The target is an SDR family oxidoreductase from Paenibacillus.

Target sequence: MTRRGGSRSFKEVAVRFPVSVRGRDRYRHINNFYYDLSKNALVRMACGLSKELAADGIAVIPLSPGWMRTELVLDAFHTDEAHWQEVEELKATESTRYIGRAVCALAADPKIMERSGVPQQVGRLAEQYGFTDIDGRVMPPFLISE

Starting minibinder sequence: MFIILVVRRRKEVKKFSPDYKEAFEEAFEDIDDDDDDSSSKVYNVEDDDGTPVTVRVFSNDDGDIFLLVDIED

Modelled complex:
Amino acid sequence: MTRRGGSRSFKEVAVRFPVSVRGRDRYRHINNFYYDLSKNALVRMACGLSKELAADGIAVIPLSPGWMRTELVLDAFHTDEAHWQEVEELKATESTRYIGRAVCALAADPKIMERSGVPQQVGRLAEQYGFTDIDGRVMPPFLISE
Amino acid sequence: MFIILVVRRRKEVKKFSPDYKEAFEEAFEDIDDDDDDSSSKVYNVEDDDGTPVTVRVFSNDDGDIFLLVDIED
Repeated sequence: MTRRGGSRSFKEVAVRFPVSVRGRDRYRHINNFYYDLSKNALVRMACGLSKELAADGIAVIPLSPGWMRTELVLDAFHTDEAHWQEVEELKATESTRYIGRAVCALAADPKIMERSGVPQQVGRLAEQYGFTDIDGRVMPPFLISE
Repeated sequence: MFIILVVRRRKEVKKFSPDYKEAFEEAFEDIDDDDDDSSSKVYNVEDDDGTPVTVRVFSNDDGDIFLLVDIED
């Protein structure tokens, strides 16, 4: 029996991911249990989608960065890209370019389908693919108790 | 935070050049700044062979990031 899944457009894939309405910050701040539950549901959703899309050659990968040094993080610590290294707590952060390097490595990997549906950690991928953060460090993943 | 990476490869890409790595790295530069509007951020790049690669980035209100990478033939 012939499946027709191979003709699915990329826009159809994008529509399957939810887009939520503004107002989220209040719930996330005071309802950490619901935040954790929604993350587990997101991983299970990615696993299911990965199986549905495998026939189309589409990989679906939950990707976990470590603590990313975003503009919001820099602002919260009253620093900037030129001075963040003076803040002791921020030495544990990684740049936003680090996860970009992970995505680049994954996109170029001809065996990416072996990772589809499987949660991946940026720091682990850095060791496996041999890339570093922009400052030459290999930032480890956060320890996650599953 | 999780990022949901979706990759479709209709053409084999053996290696991204450094210029390509720059484009992927820039896709996350504004990760905090998504408003609740309907448009995603789209980055169009090419590999060394001229293969088009489309990167779309959008987020939901919970801060989950969705990155769609389409390597066209």

All structures and binding effects described here are model predictions, not experimental findings.

## Variant 1

Problem: The starting binder is the first incumbent. What do p.Phe24Arg in its helix and p.Leu67Met in strand 4 do?

Solution: The predicted effect is strongly negative. Both original residues touch target Val103, and Phe24 also meets target Cys104. The variant cannot be placed reliably. A charge probably suits this nonpolar patch poorly, though neither substitution is tested alone.

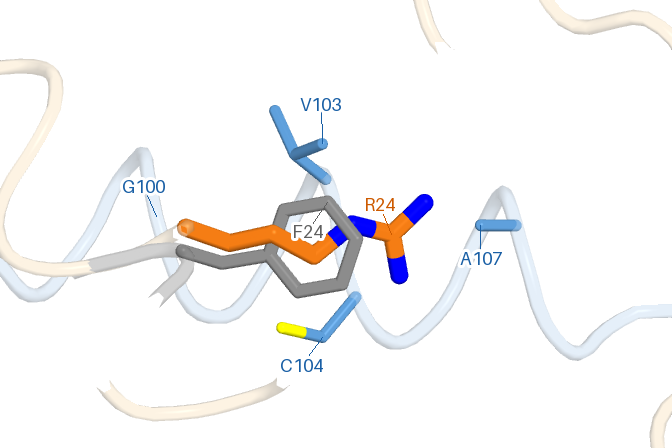
Binder p.Phe24Arg, with the old side chain gray, the new one orange, and target Val103 and Cys104 blue. In every panel, a dashed line is a polar contact in that particular model; some don't hold up in repeat predictions, and the text doesn't count them.

## Variant 2

Problem: How do p.Phe16Met in a loop and p.Val69Arg in strand 4 fare?

Solution: They rank far lower, with no dependable pose. Originally, binder Phe16 lies against target Cys104, Ala107 and Ala108, while Val69 grazes target Phe10, Val103 and Ala107. Arginine may be costly among these nonpolar groups, but its role is not isolated.

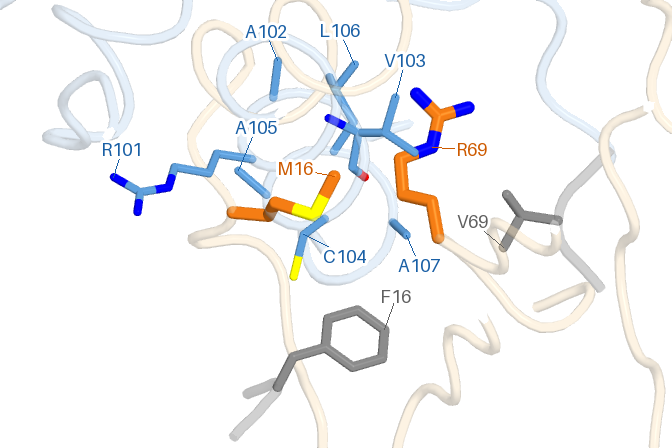
Binder p.Phe16Met and p.Val69Arg, laid onto the incumbent's pose, with target Val103, Cys104 and Ala107.

## Variant 3

Problem: What follows from p.Met1Leu at the binder's N-terminus?

Solution: It is predicted to be harmful. Met1 rests on target Met68, whereas the variant's placement is uncertain. Leucine's branched shape may fit poorly, but the contacts do not establish why.

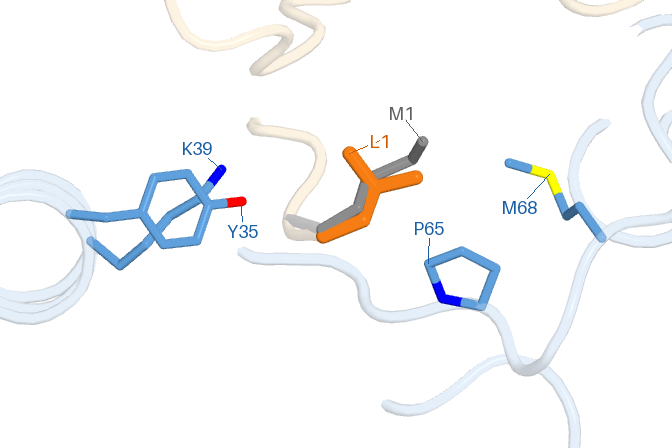
Binder p.Met1Leu with target Pro65 and Met68.

## Variant 4

Problem: Does p.Glu26Asp in the helix matter?

Solution: It scores about level, and the incumbent stays. Glu26 only brushes target Arg97, while Asp26 forms a salt bridge with it. Binder Glu25 and Glu29 already pair with that arginine, so another acid may add little.

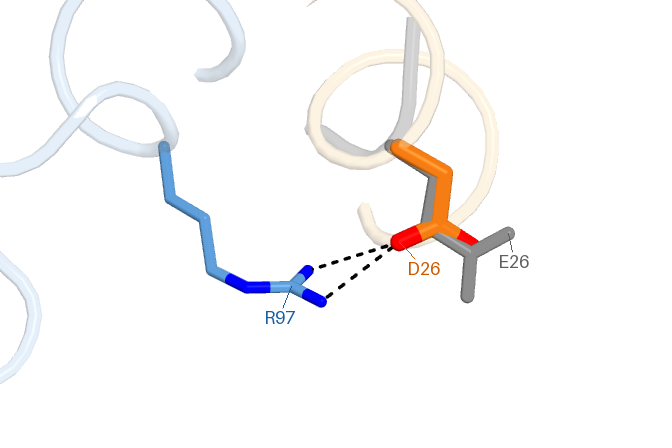
Binder p.Glu26Asp with target Arg97.

## Variant 5

Problem: What happens when p.Met1Ser accompanies p.Ile3Asn in strand 1?

Solution: The variant is less likely to bind, by the model, and has no reliable pose. In the incumbent, Met1 touches target Met68, while Ile3 pairs backbones with target Leu63 and covers target Ile99. Polar asparagine may cover it poorly, although either substitution could contribute.

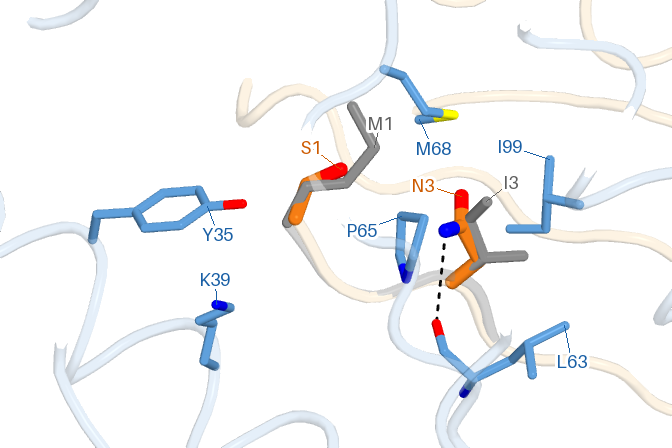
Binder p.Met1Ser and p.Ile3Asn with target Leu63, Met68 and Ile99.

## Variant 6

Problem: How does the binder respond to p.Arg9Val in strand 1 and p.Arg56Tyr in strand 3?

Solution: It ranks lower, its placement unresolved. Arg9 hydrogen-bonds to the backbone of target Ala107 and Asp109, whereas Arg56 has no lasting contact. Valine's side chain cannot donate such bonds, a plausible but unisolated cause.

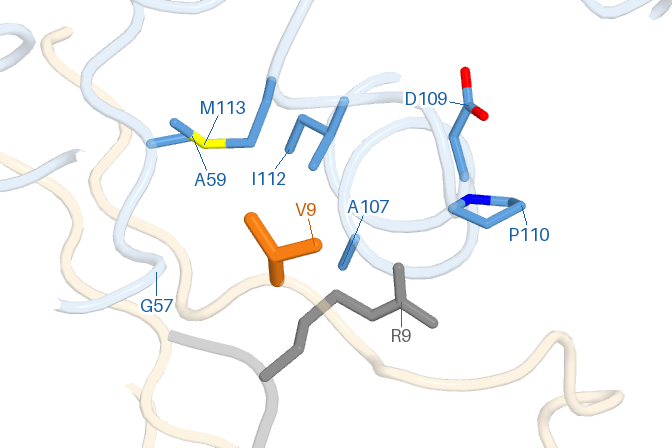
Binder p.Arg9Val with target Ala107 and Asp109.

## Variant 7

Problem: What does p.Ile4Tyr do in strand 1?

Solution: The predicted effect is negative. Ile4 nestles against target Phe17 and Pro62. Tyrosine may be too large or polar there, though no trustworthy pose is available to check.

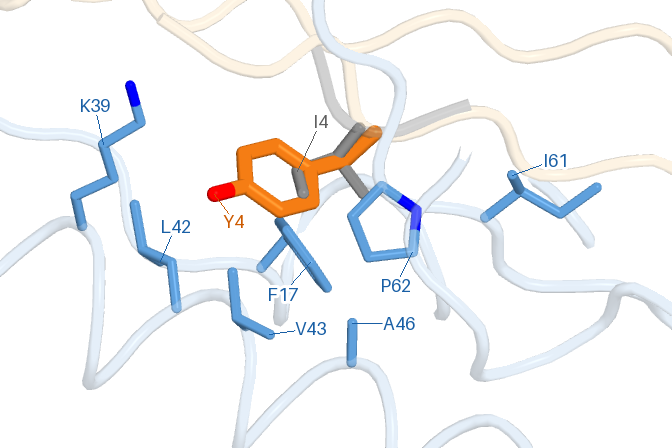
Binder p.Ile4Tyr with target Phe17 and Pro62.

## Variant 8

Problem: What if p.Glu26Asp is combined with the loop substitution p.Asp61Pro?

Solution: The pair is predicted to be harmless but is not kept. Asp26 again bridges to target Arg97. Pro61 gives up contact with target Val21 and a hydrogen bond to target Arg22's backbone. These changes may be minor or may cancel.

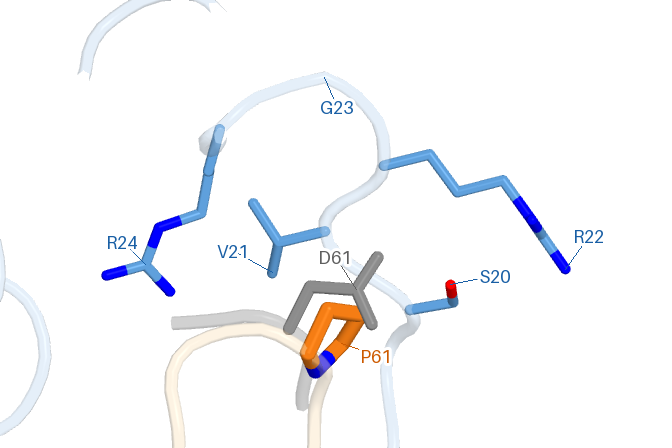
Binder p.Asp61Pro with target Val21 and Arg22.

## Variant 9

Problem: How does p.Met1Ser fare alongside p.Asp32Phe in the helix?

Solution: The variant ranks higher and becomes the incumbent. Asp32 hydrogen-bonds to target Thr70 and touches Leu72; in a shifted pose, Phe32 instead lies against target Met68, Thr96 and Ile99. Ser1 leaves Met68 and only grazes target Ser64 and Pro65. Covering a largely nonpolar patch with a ring plausibly helps, but neither substitution is tested alone.

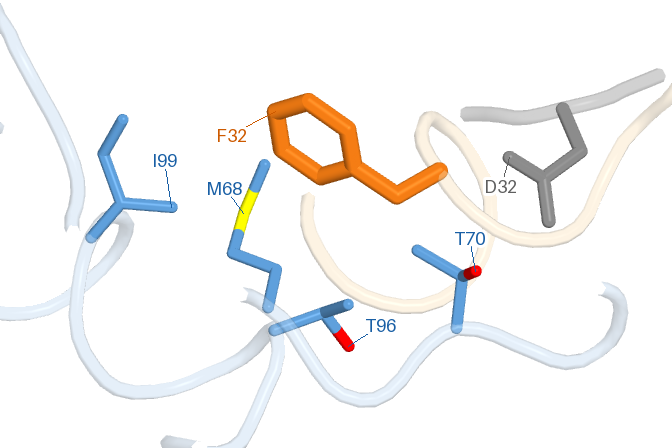
Binder p.Asp32Phe, the old binder laid onto the new pose, with target Met68, Thr70, Thr96 and Ile99.

## Variant 10

Problem: What comes of adding p.Asp33Asn in the helix and p.Leu67Val in strand 4?

Solution: The predicted effect is positive, and both carry forward. Asn33 keeps the hydrogen bond to target Glu71's backbone while removing a negative charge near that acid. Binder position 67 has no steady contact before or after. Relieved repulsion is the likelier explanation, though the pairing leaves this open.

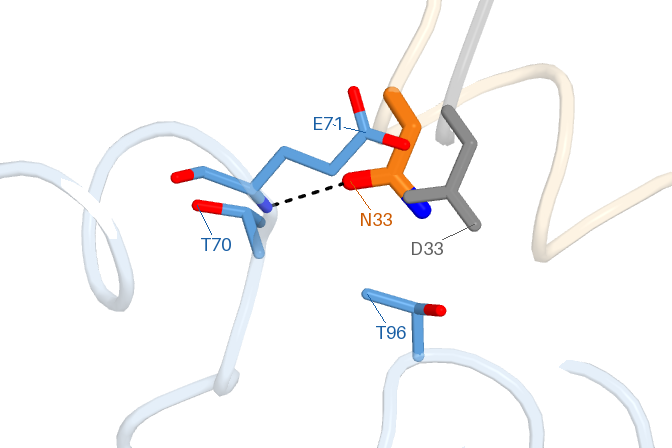
Binder p.Asp33Asn with target Glu71.

## Variant 11

Problem: Where does the loop substitution p.Val13Phe rank?

Solution: It scores below the incumbent. Val13 skims target Ala108, and Phe13 merely skims Ala107. Binder Ile71 loses target Ala107 and binder Asp37 loses target Arg22, so the ring may disturb its surroundings without adding useful packing.

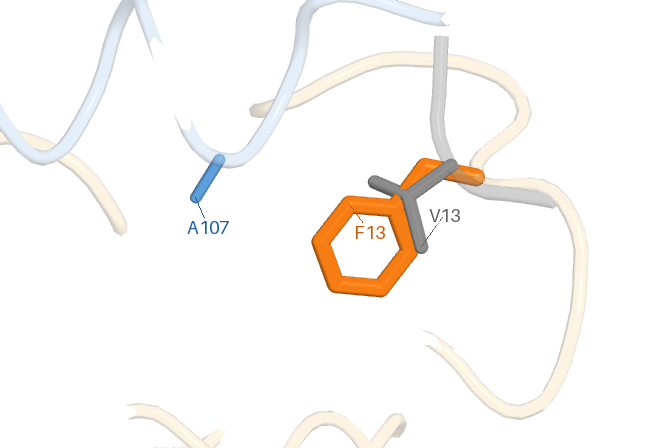
Binder p.Val13Phe with target Ala107.

## Variant 12

Problem: What is the effect of p.Asp64Asn in strand 4?

Solution: The predicted effect is neutral, so the incumbent stands. Although the pose shifts, both side chains lean on target Leu42, suggesting that this contact does not need the charge.

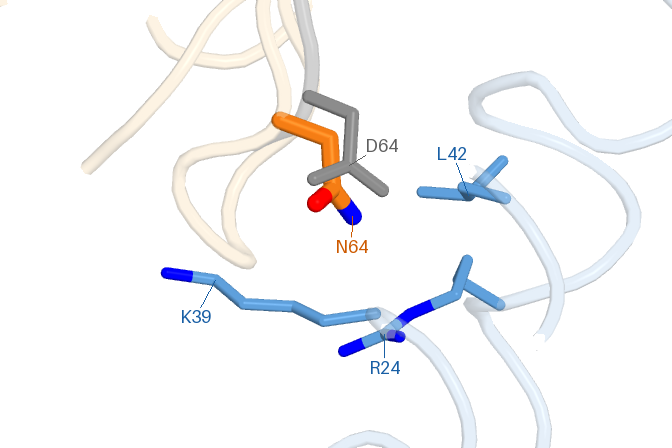
Binder p.Asp64Asn with target Leu42.

## Variant 13

Problem: What do p.Val7Trp in strand 1 and p.Glu22Trp in the helix bring?

Solution: By the model, the variant is far less likely to bind. Trp7 loses valine's backbone hydrogen bond with target Ala59 and its packing against Ile112. Trp22 forfeits a salt bridge to target Arg97, and the pose shifts. Bulk may disrupt the strand pairing, but either substitution could be responsible.

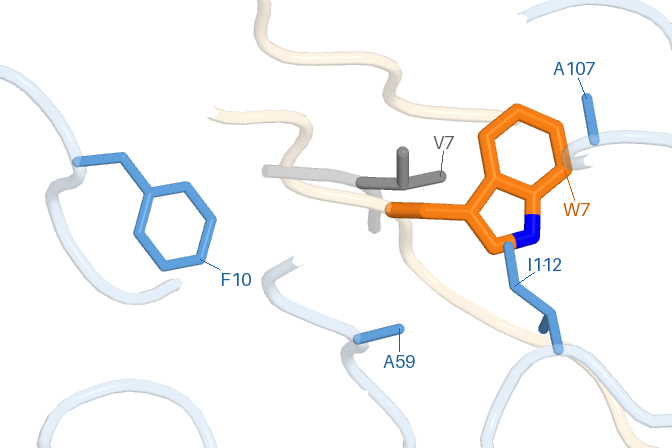
Binder p.Val7Trp with target Ala59 and Ile112.

## Variant 14

Problem: How does p.Leu5Val in strand 1 compare?

Solution: It ranks about equal and is not adopted. The backbone bond with target Ile61 survives a pose shift, while packing moves from target Ile61, Val103 and Leu106 to Leu63 and Val103. A smaller aliphatic residue apparently suffices.

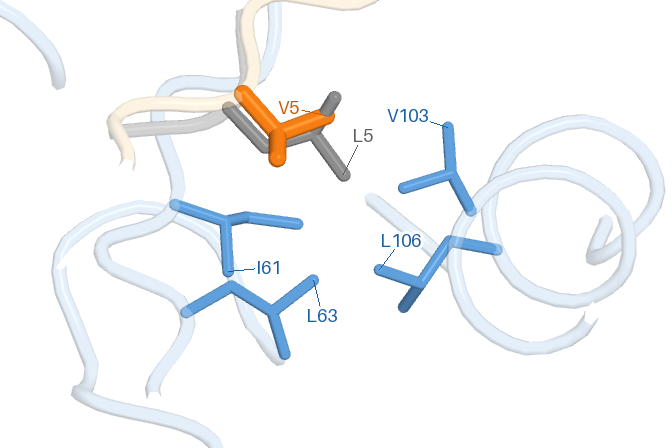
Binder p.Leu5Val with target Ile61, Leu63, Val103 and Leu106.

## Variant 15

Problem: What results from p.Asn60His in strand 3 and p.Leu68Phe in strand 4?

Solution: The ranking hardly moves, and the incumbent remains. His60 loses a faint contact with target Val19, and Phe68 loses leucine's packing against target Phe10 and Ala14. These contacts may be dispensable.

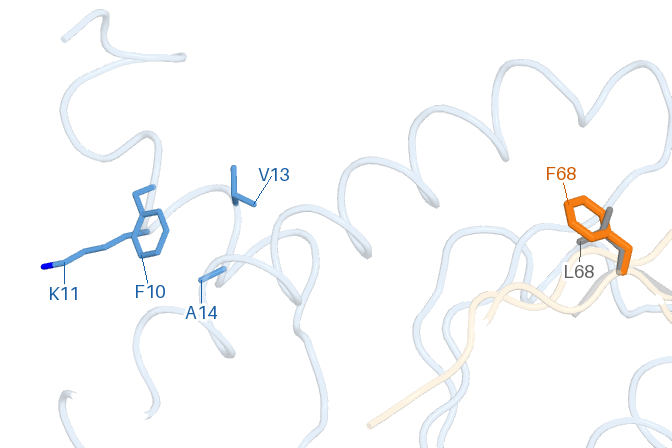
Binder p.Leu68Phe with target Phe10 and Ala14.

## Variant 16

Problem: Does the loop substitution p.Asp61Glu change the ranking?

Solution: It scores about the same and is left behind. In this incumbent, Asp61 no longer engages the target steadily, and neither does glutamate, which probably explains the indifference.

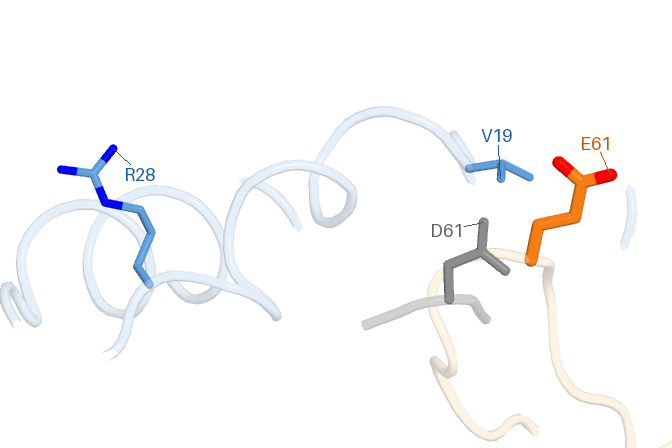
Binder p.Asp61Glu with target Val19 and Arg28.

## Variant 17

Problem: How do p.Glu25Lys in the helix and p.Phe58Glu in strand 3 perform?

Solution: They are predicted to be very harmful. Glu25 forms salt bridges with target Arg97 and Arg101, whereas Lys25 puts a positive charge beside Arg97. Glu58 loses most of phenylalanine's contact with target Ala14 and all of it with Phe17. Repulsion and lost packing may both contribute.

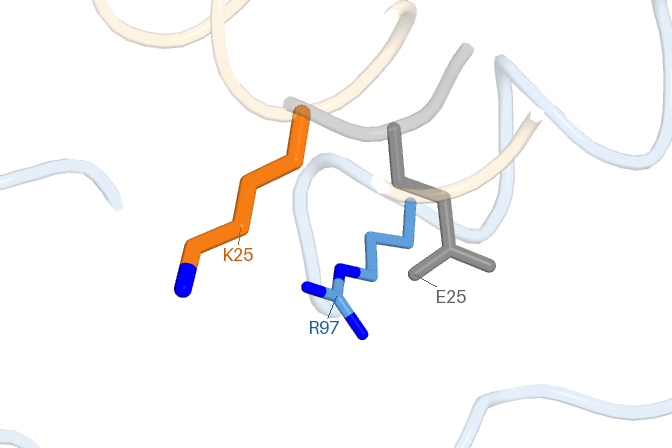
Binder p.Glu25Lys, the old binder laid onto the new pose, with target Arg97.

## Variant 18

Problem: What does the loop substitution p.Phe16Val do?

Solution: It scores far above the incumbent and replaces it. Phe16 presses on target Cys104, Ala107 and Ala108, while Val16 only brushes Cys104 and Ala108. Binder Glu22 also loses its salt bridge to target Arg97. The contacts do not explain the gain; perhaps the smaller residue lets the binder settle more easily.

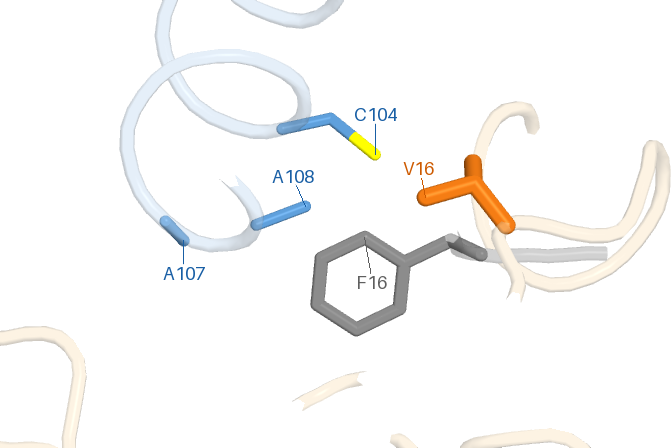
Binder p.Phe16Val with target Cys104, Ala107 and Ala108.

## What the predictions favor

The best design carries p.Met1Ser, p.Phe16Val, p.Asp32Phe, p.Asp33Asn and p.Leu67Val. It ranks far higher than the start, and its interface is predicted with confidence.

Final sequence: SFIILVVRRRKEVKKVSPDYKEAFEEAFEDIFNDDDDSSSKVYNVEDDDGTPVTVRVFSNDDGDIFVLVDIED

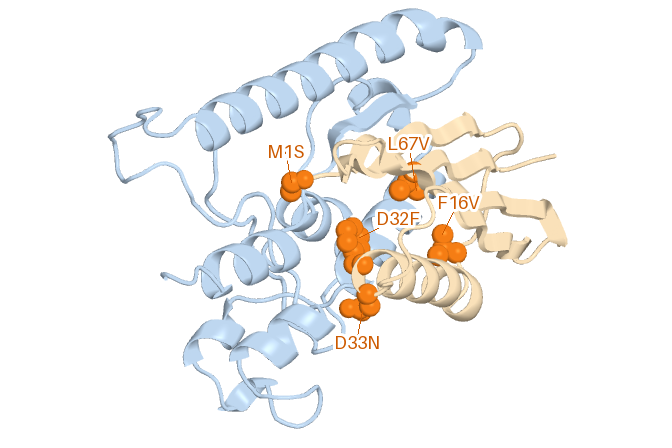
The final complex, target pale blue and binder pale orange, with side chains that differ from the start as orange spheres.

The predictions favor a binder strand whose positions 3, 5 and 7 pair backbones with target Leu63, Ile61 and Ala59. Modest aliphatic side chains suit positions 3 to 7. They are flanked by binder Phe2, against target Val43 and Pro62, and binder Arg9, bonding to the backbone of target Ala107 and Asp109.

On the binder's helix, Phe24, Phe28 and Phe32 cover the nonpolar surface around target Met68, Ile99, Val103 and Cys104. Acids at binder positions 25 and 29 complement target Arg97, with the former also reaching Arg101, and neutral Asn33 suits target Glu71. At binder position 16, valine is strongly preferred to phenylalanine.

The predictions disfavor aromatic bulk at binder positions 4 and 13, and leucine at 1. Paired substitutions also caution, less conclusively, against tryptophan at 7 or 22, asparagine at 3, losing Arg9, reversing Glu25's charge, and putting charges at nonpolar positions 24, 58 and 69.